The starting design is an antibody Fv modelled against a peptidase inhibitor family I36 protein from Actinomycetes, with its heavy chain (HC) and light chain (LC) closing around one target loop.

Target: MPTAAASASECGGGLVCIFNEANFGGFLGSRGPGIGIMNVSRNANDKMSSWINNTGGHAAWYQHANGGGKCHTMTPFSNNNYVGWWSNDTLTSWRTNRGC

Starting design: VH: QITLKESGPTLVKPTQTLTLTCTFSGFSLSTSKMAFSWIRQPPGKALEWLASIFSDDTKLYNPSLKSRLTVTKDTSKNQVVLTMTNMDPVDTATYYCARMDKKDSDYWGQGTLVTVSS VL: DIQMTQSPSSLSTSVGDRVTITCRASQDIEEGLAWYQQKPGKAPKLLIYDADTLESGVASRFSGSGSGTDFTFTISSLQPEDVATYFCQQYHRIPYTFGQGTKLEIK

The two are predicted to dock like this:
Amino acid sequence: MPTAAASASECGGGLVCIFNEANFGGFLGSRGPGIGIMNVSRNANDKMSSWINNTGGHAAWYQHANGGGKCHTMTPFSNNNYVGWWSNDTLTSWRTNRGC
Amino acid sequence: QITLKESGPTLVKPTQTLTLTCTFSGFSLSTSKMAFSWIRQPPGKALEWLASIFSDDTKLYNPSLKSRLTVTKDTSKNQVVLTMTNMDPVDTATYYCARMDKKDSDYWGQGTLVTVSS
Amino acid sequence: DIQMTQSPSSLSTSVGDRVTITCRASQDIEEGLAWYQQKPGKAPKLLIYDADTLESGVASRFSGSGSGTDFTFTISSLQPEDVATYFCQQYHRIPYTFGQGTKLEIK
């Protein structure tokens, strides 16, 4: 069983990372800074519970495809252990070139 | 019909360990990220979130209390268990278990008052 | 930790009146805010989540609005059964924190 600390170390410097489980478990994907809105893969859709932003830029994630629905900001050099009961498992698209 | 019920001692002496059990019925644990939370309310005060455990066994704790709290689950018994060490009179509160799920309504137990005194 | 400041602390008004309760977060919580109703001796009941989304089975006279740090809960026409204490709660960041509540009474 992977630990939260071990999974968090998978998010290297200069990356924004999304995770299936709270406390940074179950790596779903990463992106460098400066990337516009993209939909996540079918495998990652509606699965994110936690994220890490190891970049100096703002990023954002969205409830629906193509930047639709409610928007959530990932501030520089920050993380969220659990996105909340009703935001959990809703991430469908995201970007690393700006926040909400 | 979904129900949650807290059980455990109602009177605890300072320094003792409190163990509370939440027994649920009307649903089964699944692979979804269903959250079971322990939340307390001191008399006349705001609610305070203590800990959550997810169906995938991931756990979250209130950082101010983390050293005193353990949450576990037993799916075969439909139970979630909270253990809180080194109880103090300030920990006197009604303790609730609650289930939160983004695809379903939240459900709360009736609560159990735990009094910590000599 | 994110502090939730709720006002007013108590409110007494008449059946049929519009009720407004506000909640301010000490930090930007986006829309990660819920409103609960708690009647004496009972567990809290979720009314609204994501600041403005009505929970299933909750009467349409209840509504919420806001984002960021300032949030409003409204009862469009107060009913006798709405006598309760109302709390906001943020779930944007752990530890999840609650407002102290607004006690609502009927004159």

Numbering is sequential along each chain. Binder residues carry HC or LC, and unprefixed residues belong to the target. All structures and changes in binding here come from computation, not measurement.

The target loop presents Tyr82, Trp85 and Trp86 to largely nonpolar residues on both chains. Around it, HC CDR2 lies over Glu21 to Asn23, HC CDR1 and CDR3 reach Asp89, and the LC meets Lys70, His72, Thr73 and Asn80. Each candidate is made from, and compared with, the incumbent: the best design so far.

## Candidate 1

HC Lys33 to Asp reverses a charge. The lysine forms a salt bridge with Asp89 and hydrogen bonds with Asn20, Ser49 and the Lys47 backbone.

Computed binding goes down, and the starting design stays. The model cannot place this candidate reliably, but a carboxylate facing Asp89 would plausibly turn attraction into repulsion.

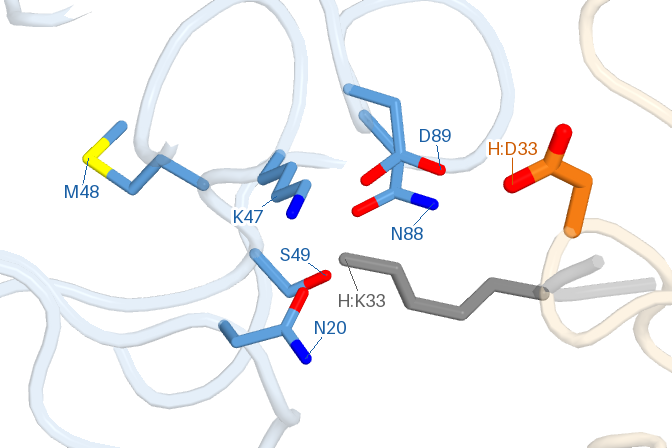
HC Lys33 to Asp, laid onto the earlier pose, with the old side chain gray, the new one orange and target residues, including Asn20, Ser49 and Asp89, blue. Only one of the repeated predictions is pictured each time, with dashes for its possible hydrogen bonds; some don't hold up in repeat predictions, and the text doesn't count them.

## Candidate 2

HC Phe54 to Leu, HC Thr58 to Ser and LC Tyr91 to Phe each trim a side chain. The originals rest on Tyr82, on Ala22 and on Gly84 to Trp86, respectively.

The modelled interaction gets stronger, and all three are carried forward. HC Leu54 still meets Tyr82, HC Ser58 only grazes Glu21 and Ala22, and LC Phe91 keeps Trp86. Elsewhere, LC Asp50 gains a salt bridge with Lys70. Smaller side chains may let the interface settle, though no one mutation can take the credit.

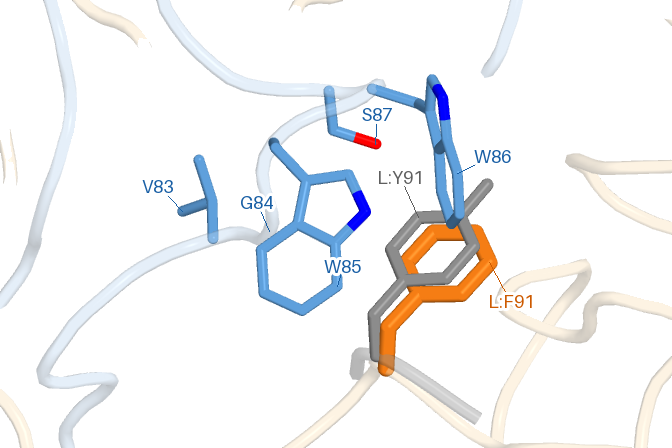
LC Tyr91 to Phe beside target Gly84, Trp85 and Trp86.

## Candidate 3

This candidate combines HC Ser37 to Met, HC Met100 to Phe and LC Asp52 to Ile. HC Met100 lies against Trp85, which HC Ser37 just brushes, and LC Asp52 lightly touches Lys70.

It is expected to be a weaker binder and is dropped. HC Phe100 reaches both tryptophans, but the other new residues find no lasting partner, and HC Lys33 loses hydrogen bonds to Asn20 and Lys47. Extra bulk at the centre may disturb the rim.

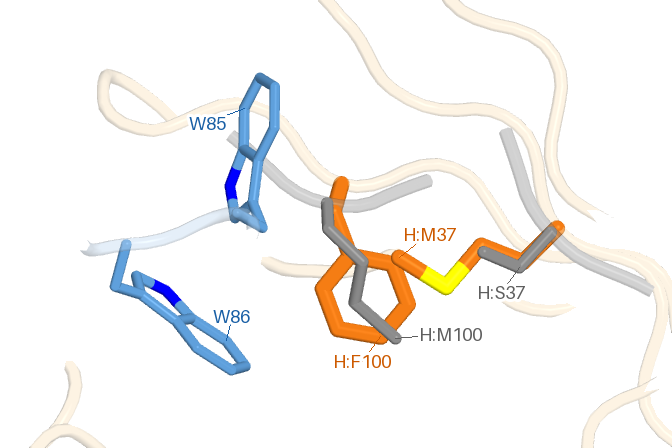
HC Met100 to Phe and HC Ser37 to Met, with target Trp85 and Trp86.

## Candidate 4

The mutations are HC Ser37 to Tyr, HC Ser58 to Asp and LC Glu30 to Lys. HC Ser37 skims Trp85, HC Ser58 skims Glu21 and Ala22, and LC Glu30 hydrogen-bonds to His72 and the Thr73 backbone.

Computed binding falls sharply, so the incumbent stands. With no dependable pose, the cause is uncertain: tyrosine could crowd Trp85, aspartate could repel Glu21, and lysine cannot accept hydrogen bonds as glutamate does.

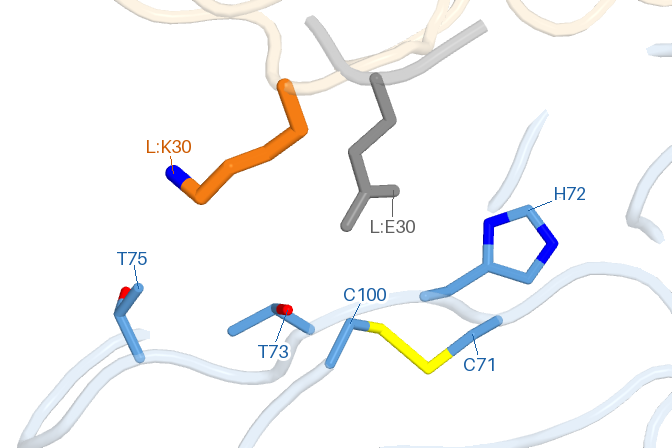
LC Glu30 to Lys near target His72 and Thr73.

## Candidate 5

HC Lys102 to Ile is paired with LC Thr53 to Tyr. The lysine lies along Trp86 and Thr90 and hydrogen-bonds to the backbones of Asn88 and Asp89, while the threonine hardly reaches Lys70.

The modelled interaction gets weaker, and neither is kept. LC Tyr53 now leans on Lys70, but HC Ile102 retains only Trp86. Losing the amine that served those backbone carbonyls is a likely cost.

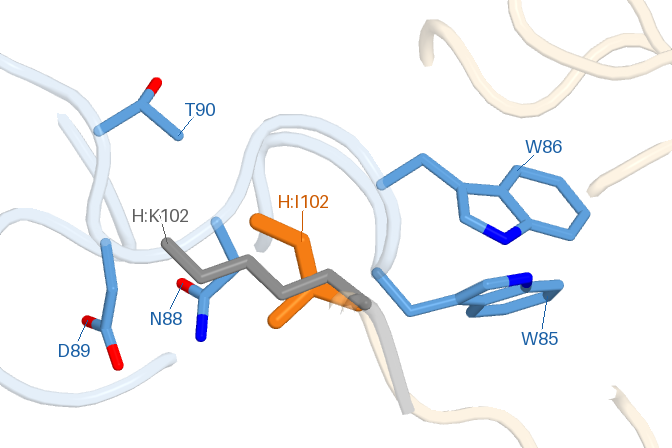
HC Lys102 to Ile among target Trp86, Asn88, Asp89 and Thr90.

## Candidate 6

HC Ser58 to Asp now comes alone, replacing a side chain in light contact with Glu21 and Ala22.

Computed binding goes down, and the serine stays. The aspartate sits against Ala22 and hydrogen-bonds to its backbone, but repulsion from nearby Glu21 probably outweighs that. The loss is smaller than in candidate 4, suggesting that the other mutations there added harm.

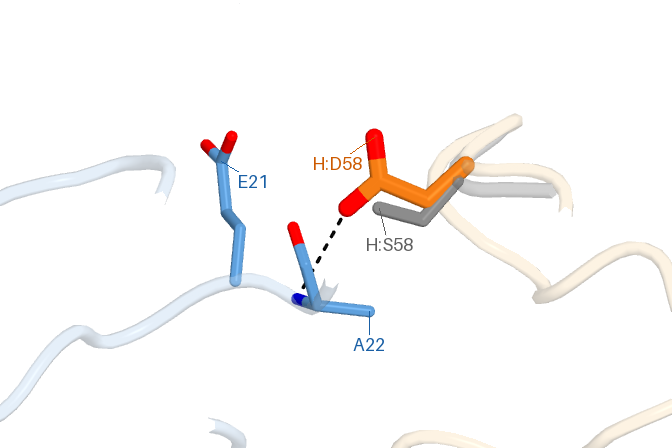
HC Ser58 to Asp beside target Glu21 and Ala22.

## Candidate 7

HC Ser58 to Met puts a long, uncharged side chain where serine grazes Glu21 and Ala22.

The result is expected to be a weaker binder and is set aside. Methionine contacts both residues, yet hydrogen bonds are lost between the HC Lys59 backbone and Asn23, and between HC Lys102 and Asn88. Charge cannot explain this one; together with candidate 6, it suggests that the position has little room.

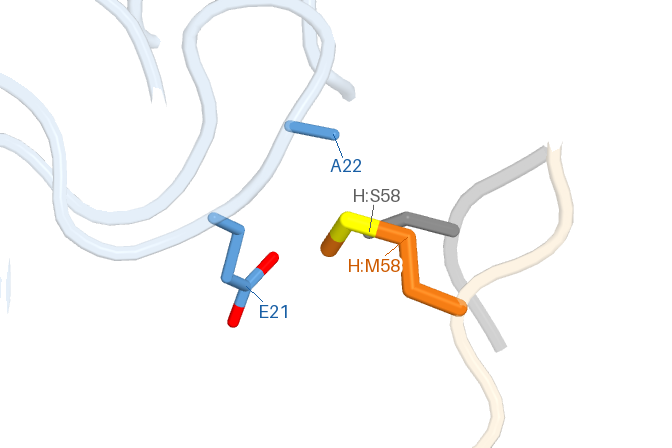
HC Ser58 to Met beside target Glu21 and Ala22.

## Candidate 8

LC Glu55 to Gln accompanies LC Tyr96 to Met. The glutamate has no consistent target contact, whereas the tyrosine rests on Trp85 and hydrogen-bonds to the Tyr82 backbone.

Computed binding goes up, making this the incumbent. LC Met96 gives up the hydrogen bond but fits against Tyr82, Gly84 and Trp85. HC Trp49 gains contact with Trp85, and HC Met100 and HC Asp106 with Trp86. Flexible methionine may let the loop seat more closely, although LC Gln55, still without a partner, could contribute by removing a charge.

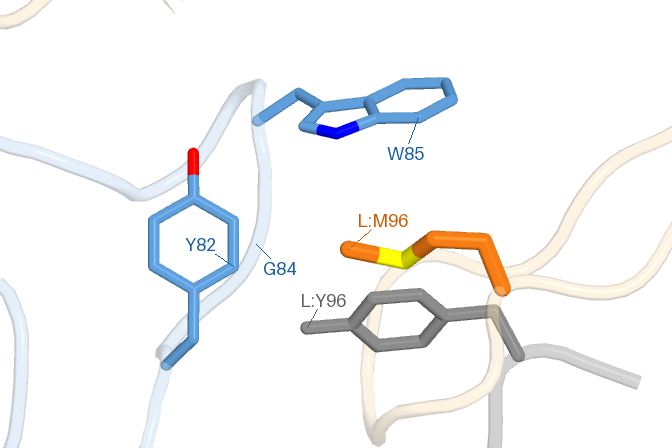
LC Tyr96 to Met with target Tyr82, Gly84 and Trp85.

## Candidate 9

LC Ala34 to Arg changes a small residue just touching Trp86, and LC Asp52 to Ile changes one that now forms a salt bridge with Lys70.

The modelled interaction gets much weaker, and both are discarded. The binder shifts, the salt bridge disappears and HC Lys33 loses hydrogen bonds, while LC Arg34 still only brushes Trp86. Arginine may be too large for this spot, but its effect cannot be separated from the lost charge pair.

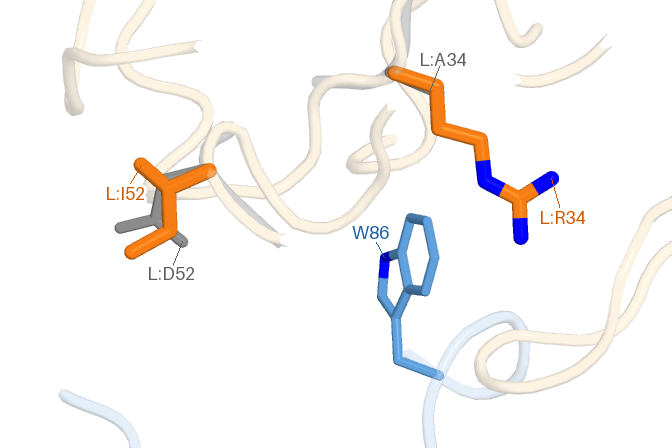
LC Asp52 to Ile and LC Ala34 to Arg with target Trp86, the old binder laid onto the new pose.

## Candidate 10

Here HC Leu60 to Trp joins LC Phe91 to Leu. HC Leu60 lies against Ala22 and Tyr82, and LC Phe91 against Gly84 and Trp86.

This is expected to be a far weaker binder, leaving the incumbent in place. No trustworthy pose emerges to explain it. An indole may not fit beside Tyr82, and leucine may cover the loop less well than a ring.

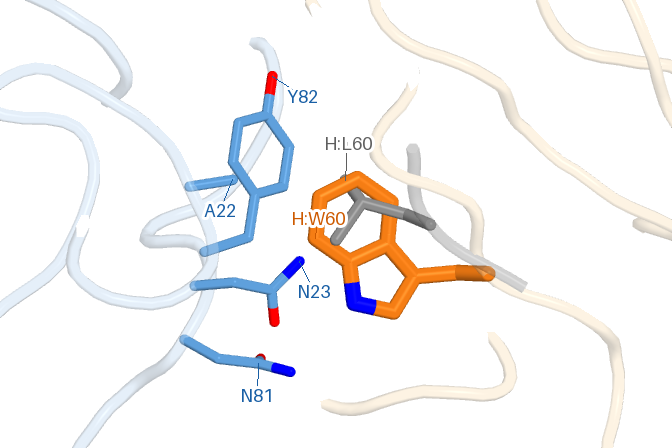
HC Leu60 to Trp near target Ala22 and Tyr82.

## Candidate 11

LC Phe91 to Asp exchanges the ring touching Gly84 and Trp86 for a short, charged side chain.

The modelled interaction gets stronger, and the mutation joins the incumbent. LC Asp91 nestles against Gly84, Trp85 and Trp86 and hydrogen-bonds to the backbone of both tryptophans. Their amide NH groups probably repay the cost of taking a carboxylate out of water. Even an aromatic loop has a polar backbone to offer.

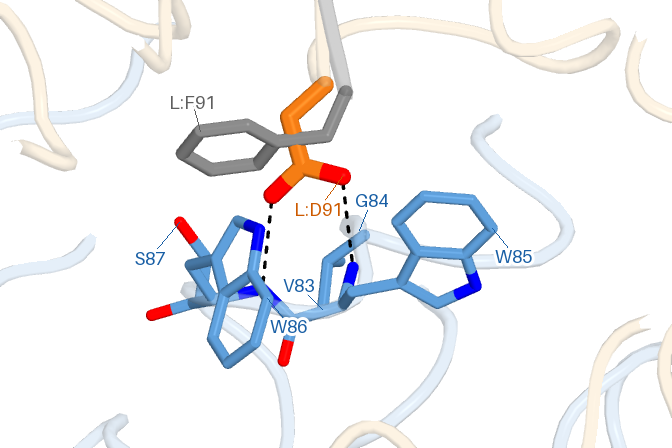
LC Phe91 to Asp beside target Gly84, Trp85 and Trp86.

## Candidate 12

HC Lys33 to Arg, HC Ser52 to Arg and HC Leu54 to Asp arrive together. The lysine pairs with Asp89, the serine grazes Trp85 and the leucine rests on Tyr82.

Computed binding drops steeply, and none is retained. In a shifted pose, HC Arg52 hydrogen-bonds to Tyr82 and meets Trp85, but HC Arg33 leaves Asp89 and HC Asp54 holds nothing steadily. The new contacts seem to come at the price of established ones.

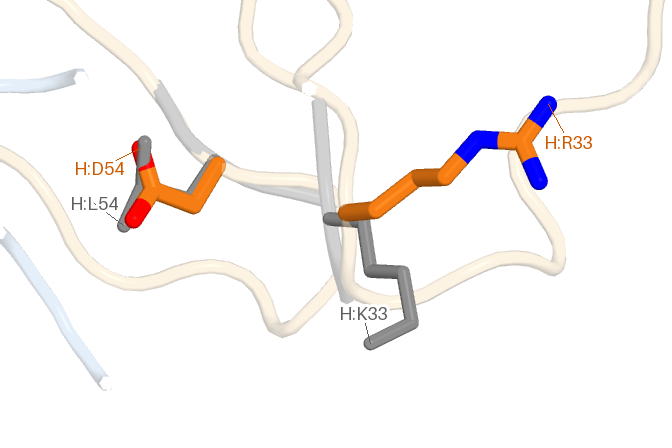
HC Lys33 to Arg and HC Leu54 to Asp, the old binder laid onto the new pose.

## Candidate 13

The mutations are HC Met100 to Leu and LC Glu30 to Gln. The methionine touches both tryptophans; the glutamate touches His72 and hydrogen-bonds to the side chain and backbone of Thr73.

Computed binding is essentially unchanged, so the incumbent remains. HC Leu100 keeps both tryptophans and LC Gln30 keeps the Thr73 backbone bond. Preserving these may be enough, although some other contacts lapse.

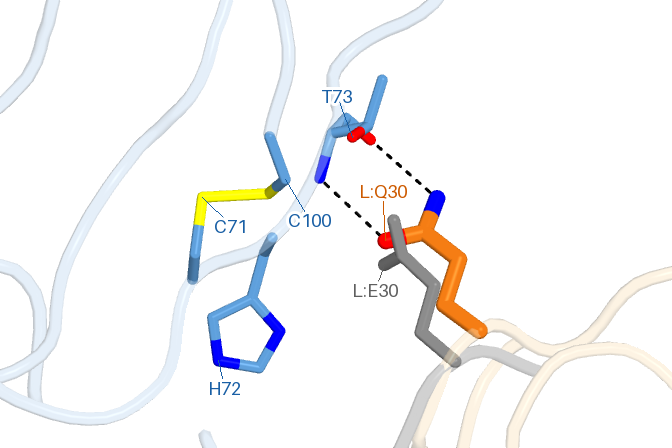
LC Glu30 to Gln near target His72 and Thr73.

## Candidate 14

This candidate carries HC Ser52 to Ala, HC Leu60 to Ile and HC Asp101 to Glu. The leucine contacts Tyr82, while the serine and aspartate skim Trp85 and Trp86, respectively.

It is expected to be a much weaker binder and is dropped. HC Ala52 meets Trp85, HC Ile60 meets Tyr82 and Trp85, and HC Glu101 has no stable partner. The HC Lys33 salt bridge is lost, as are HC Met100 packing and an HC Lys102 hydrogen bond at Trp86. These indirect losses may matter, but the contacts do not show which mutation causes them.

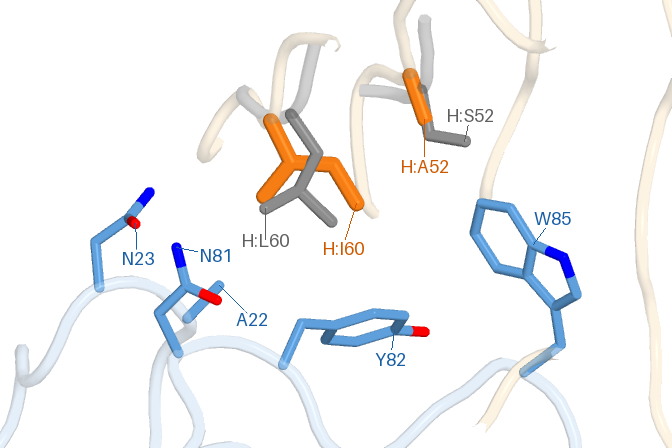
HC Leu60 to Ile and HC Ser52 to Ala, with target Ala22, Tyr82 and Trp85.

## Candidate 15

HC Ser32 to Gly comes with LC Met96 to Val. The serine just reaches Asp89, and the methionine spans Tyr82, Gly84 and Trp85.

The modelled interaction weakens, and the incumbent holds. LC Val96 touches only Trp85, HC Gly32 makes no lasting contact, and LC Tyr36 loses a hydrogen bond to Trp86. Valine is probably too short, though glycine could also loosen its own loop.

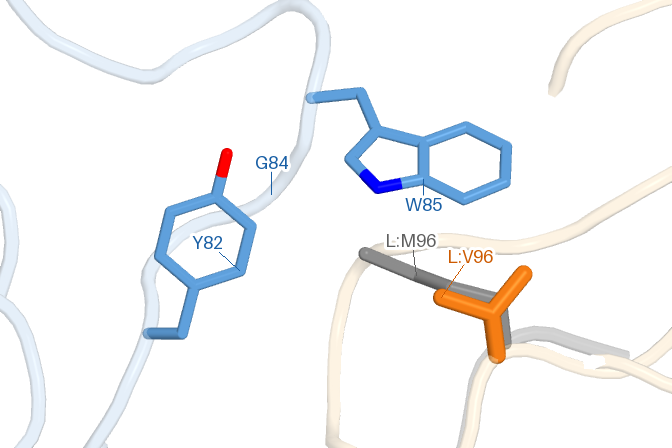
LC Met96 to Val with target Tyr82, Gly84 and Trp85.

## Candidate 16

HC Ser105 to Ile is combined with LC Arg93 to Tyr and LC Met96 to Leu. The serine brushes Trp86, the arginine lies on Asn80, and the methionine covers Tyr82, Gly84 and Trp85.

Computed binding goes down a long way, and all three are rejected. The pose is too uncertain to read, so crowding of the tryptophans by branched side chains is only a possibility.

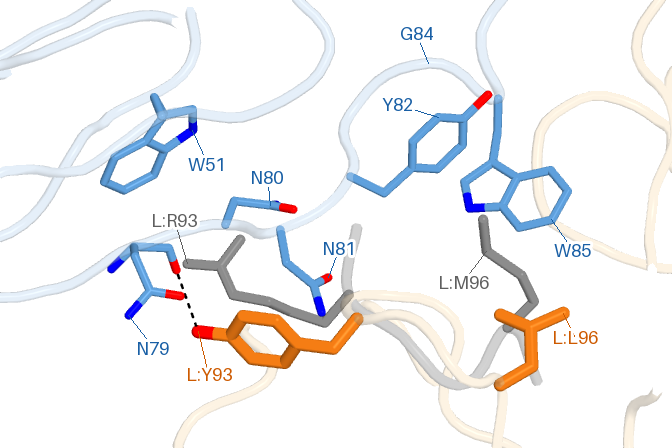
LC Arg93 to Tyr and LC Met96 to Leu near target Asn80, Tyr82 and Trp85.

## The best design and what the target wants

Candidate 11 is the best overall and is expected to be a far stronger binder than the start. It carries HC Phe54 to Leu, HC Thr58 to Ser, LC Glu55 to Gln, LC Tyr91 to Asp (by way of Phe) and LC Tyr96 to Met.

Final design: VH: QITLKESGPTLVKPTQTLTLTCTFSGFSLSTSKMAFSWIRQPPGKALEWLASILSDDSKLYNPSLKSRLTVTKDTSKNQVVLTMTNMDPVDTATYYCARMDKKDSDYWGQGTLVTVSS VL: DIQMTQSPSSLSTSVGDRVTITCRASQDIEEGLAWYQQKPGKAPKLLIYDADTLQSGVASRFSGSGSGTDFTFTISSLQPEDVATYFCQQDHRIPMTFGQGTKLEIK

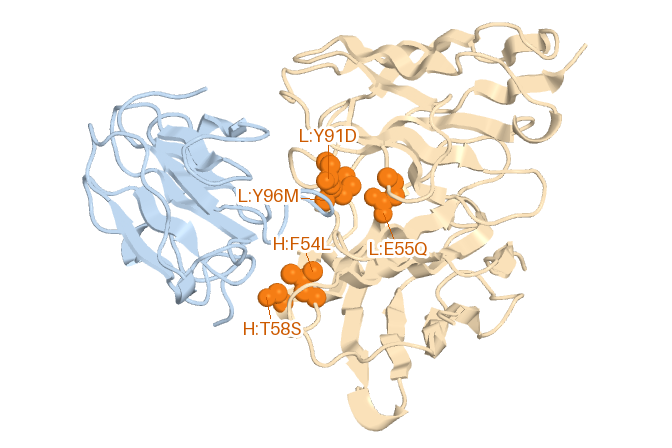
The final complex, with the target pale blue, the binder pale orange and side chains that differ from the start as orange spheres.

The predictions favor a close, uncrowded pocket around Tyr82, Trp85 and Trp86. The clearest preference is for aspartate at LC 91, accepting hydrogen bonds from the loop's backbone. Evidence from combined mutations points to flexible methionine at LC 96, leucines at HC 54 and HC 60 against Tyr82, and methionine or leucine at HC 100. Framework residues, including HC Trp49, LC Tyr36 and LC Tyr49, complete the pocket.

At the rim, the predictions favor lysine at HC 33 for Asp89 and, less certainly, lysine at HC 102 for backbone carbonyls, aspartate at LC 52 for Lys70, and glutamate or glutamine at LC 30 for Thr73. HC 58 fares best small and neutral.

They disfavor acids at HC 33 and HC 58, where the target is already negative. Large replacements at HC 37, HC 52, HC 60 and LC 34 also look risky, although each appears only alongside other mutations. In these models, extra packing seldom helps when it costs an existing salt bridge or shifts the pose.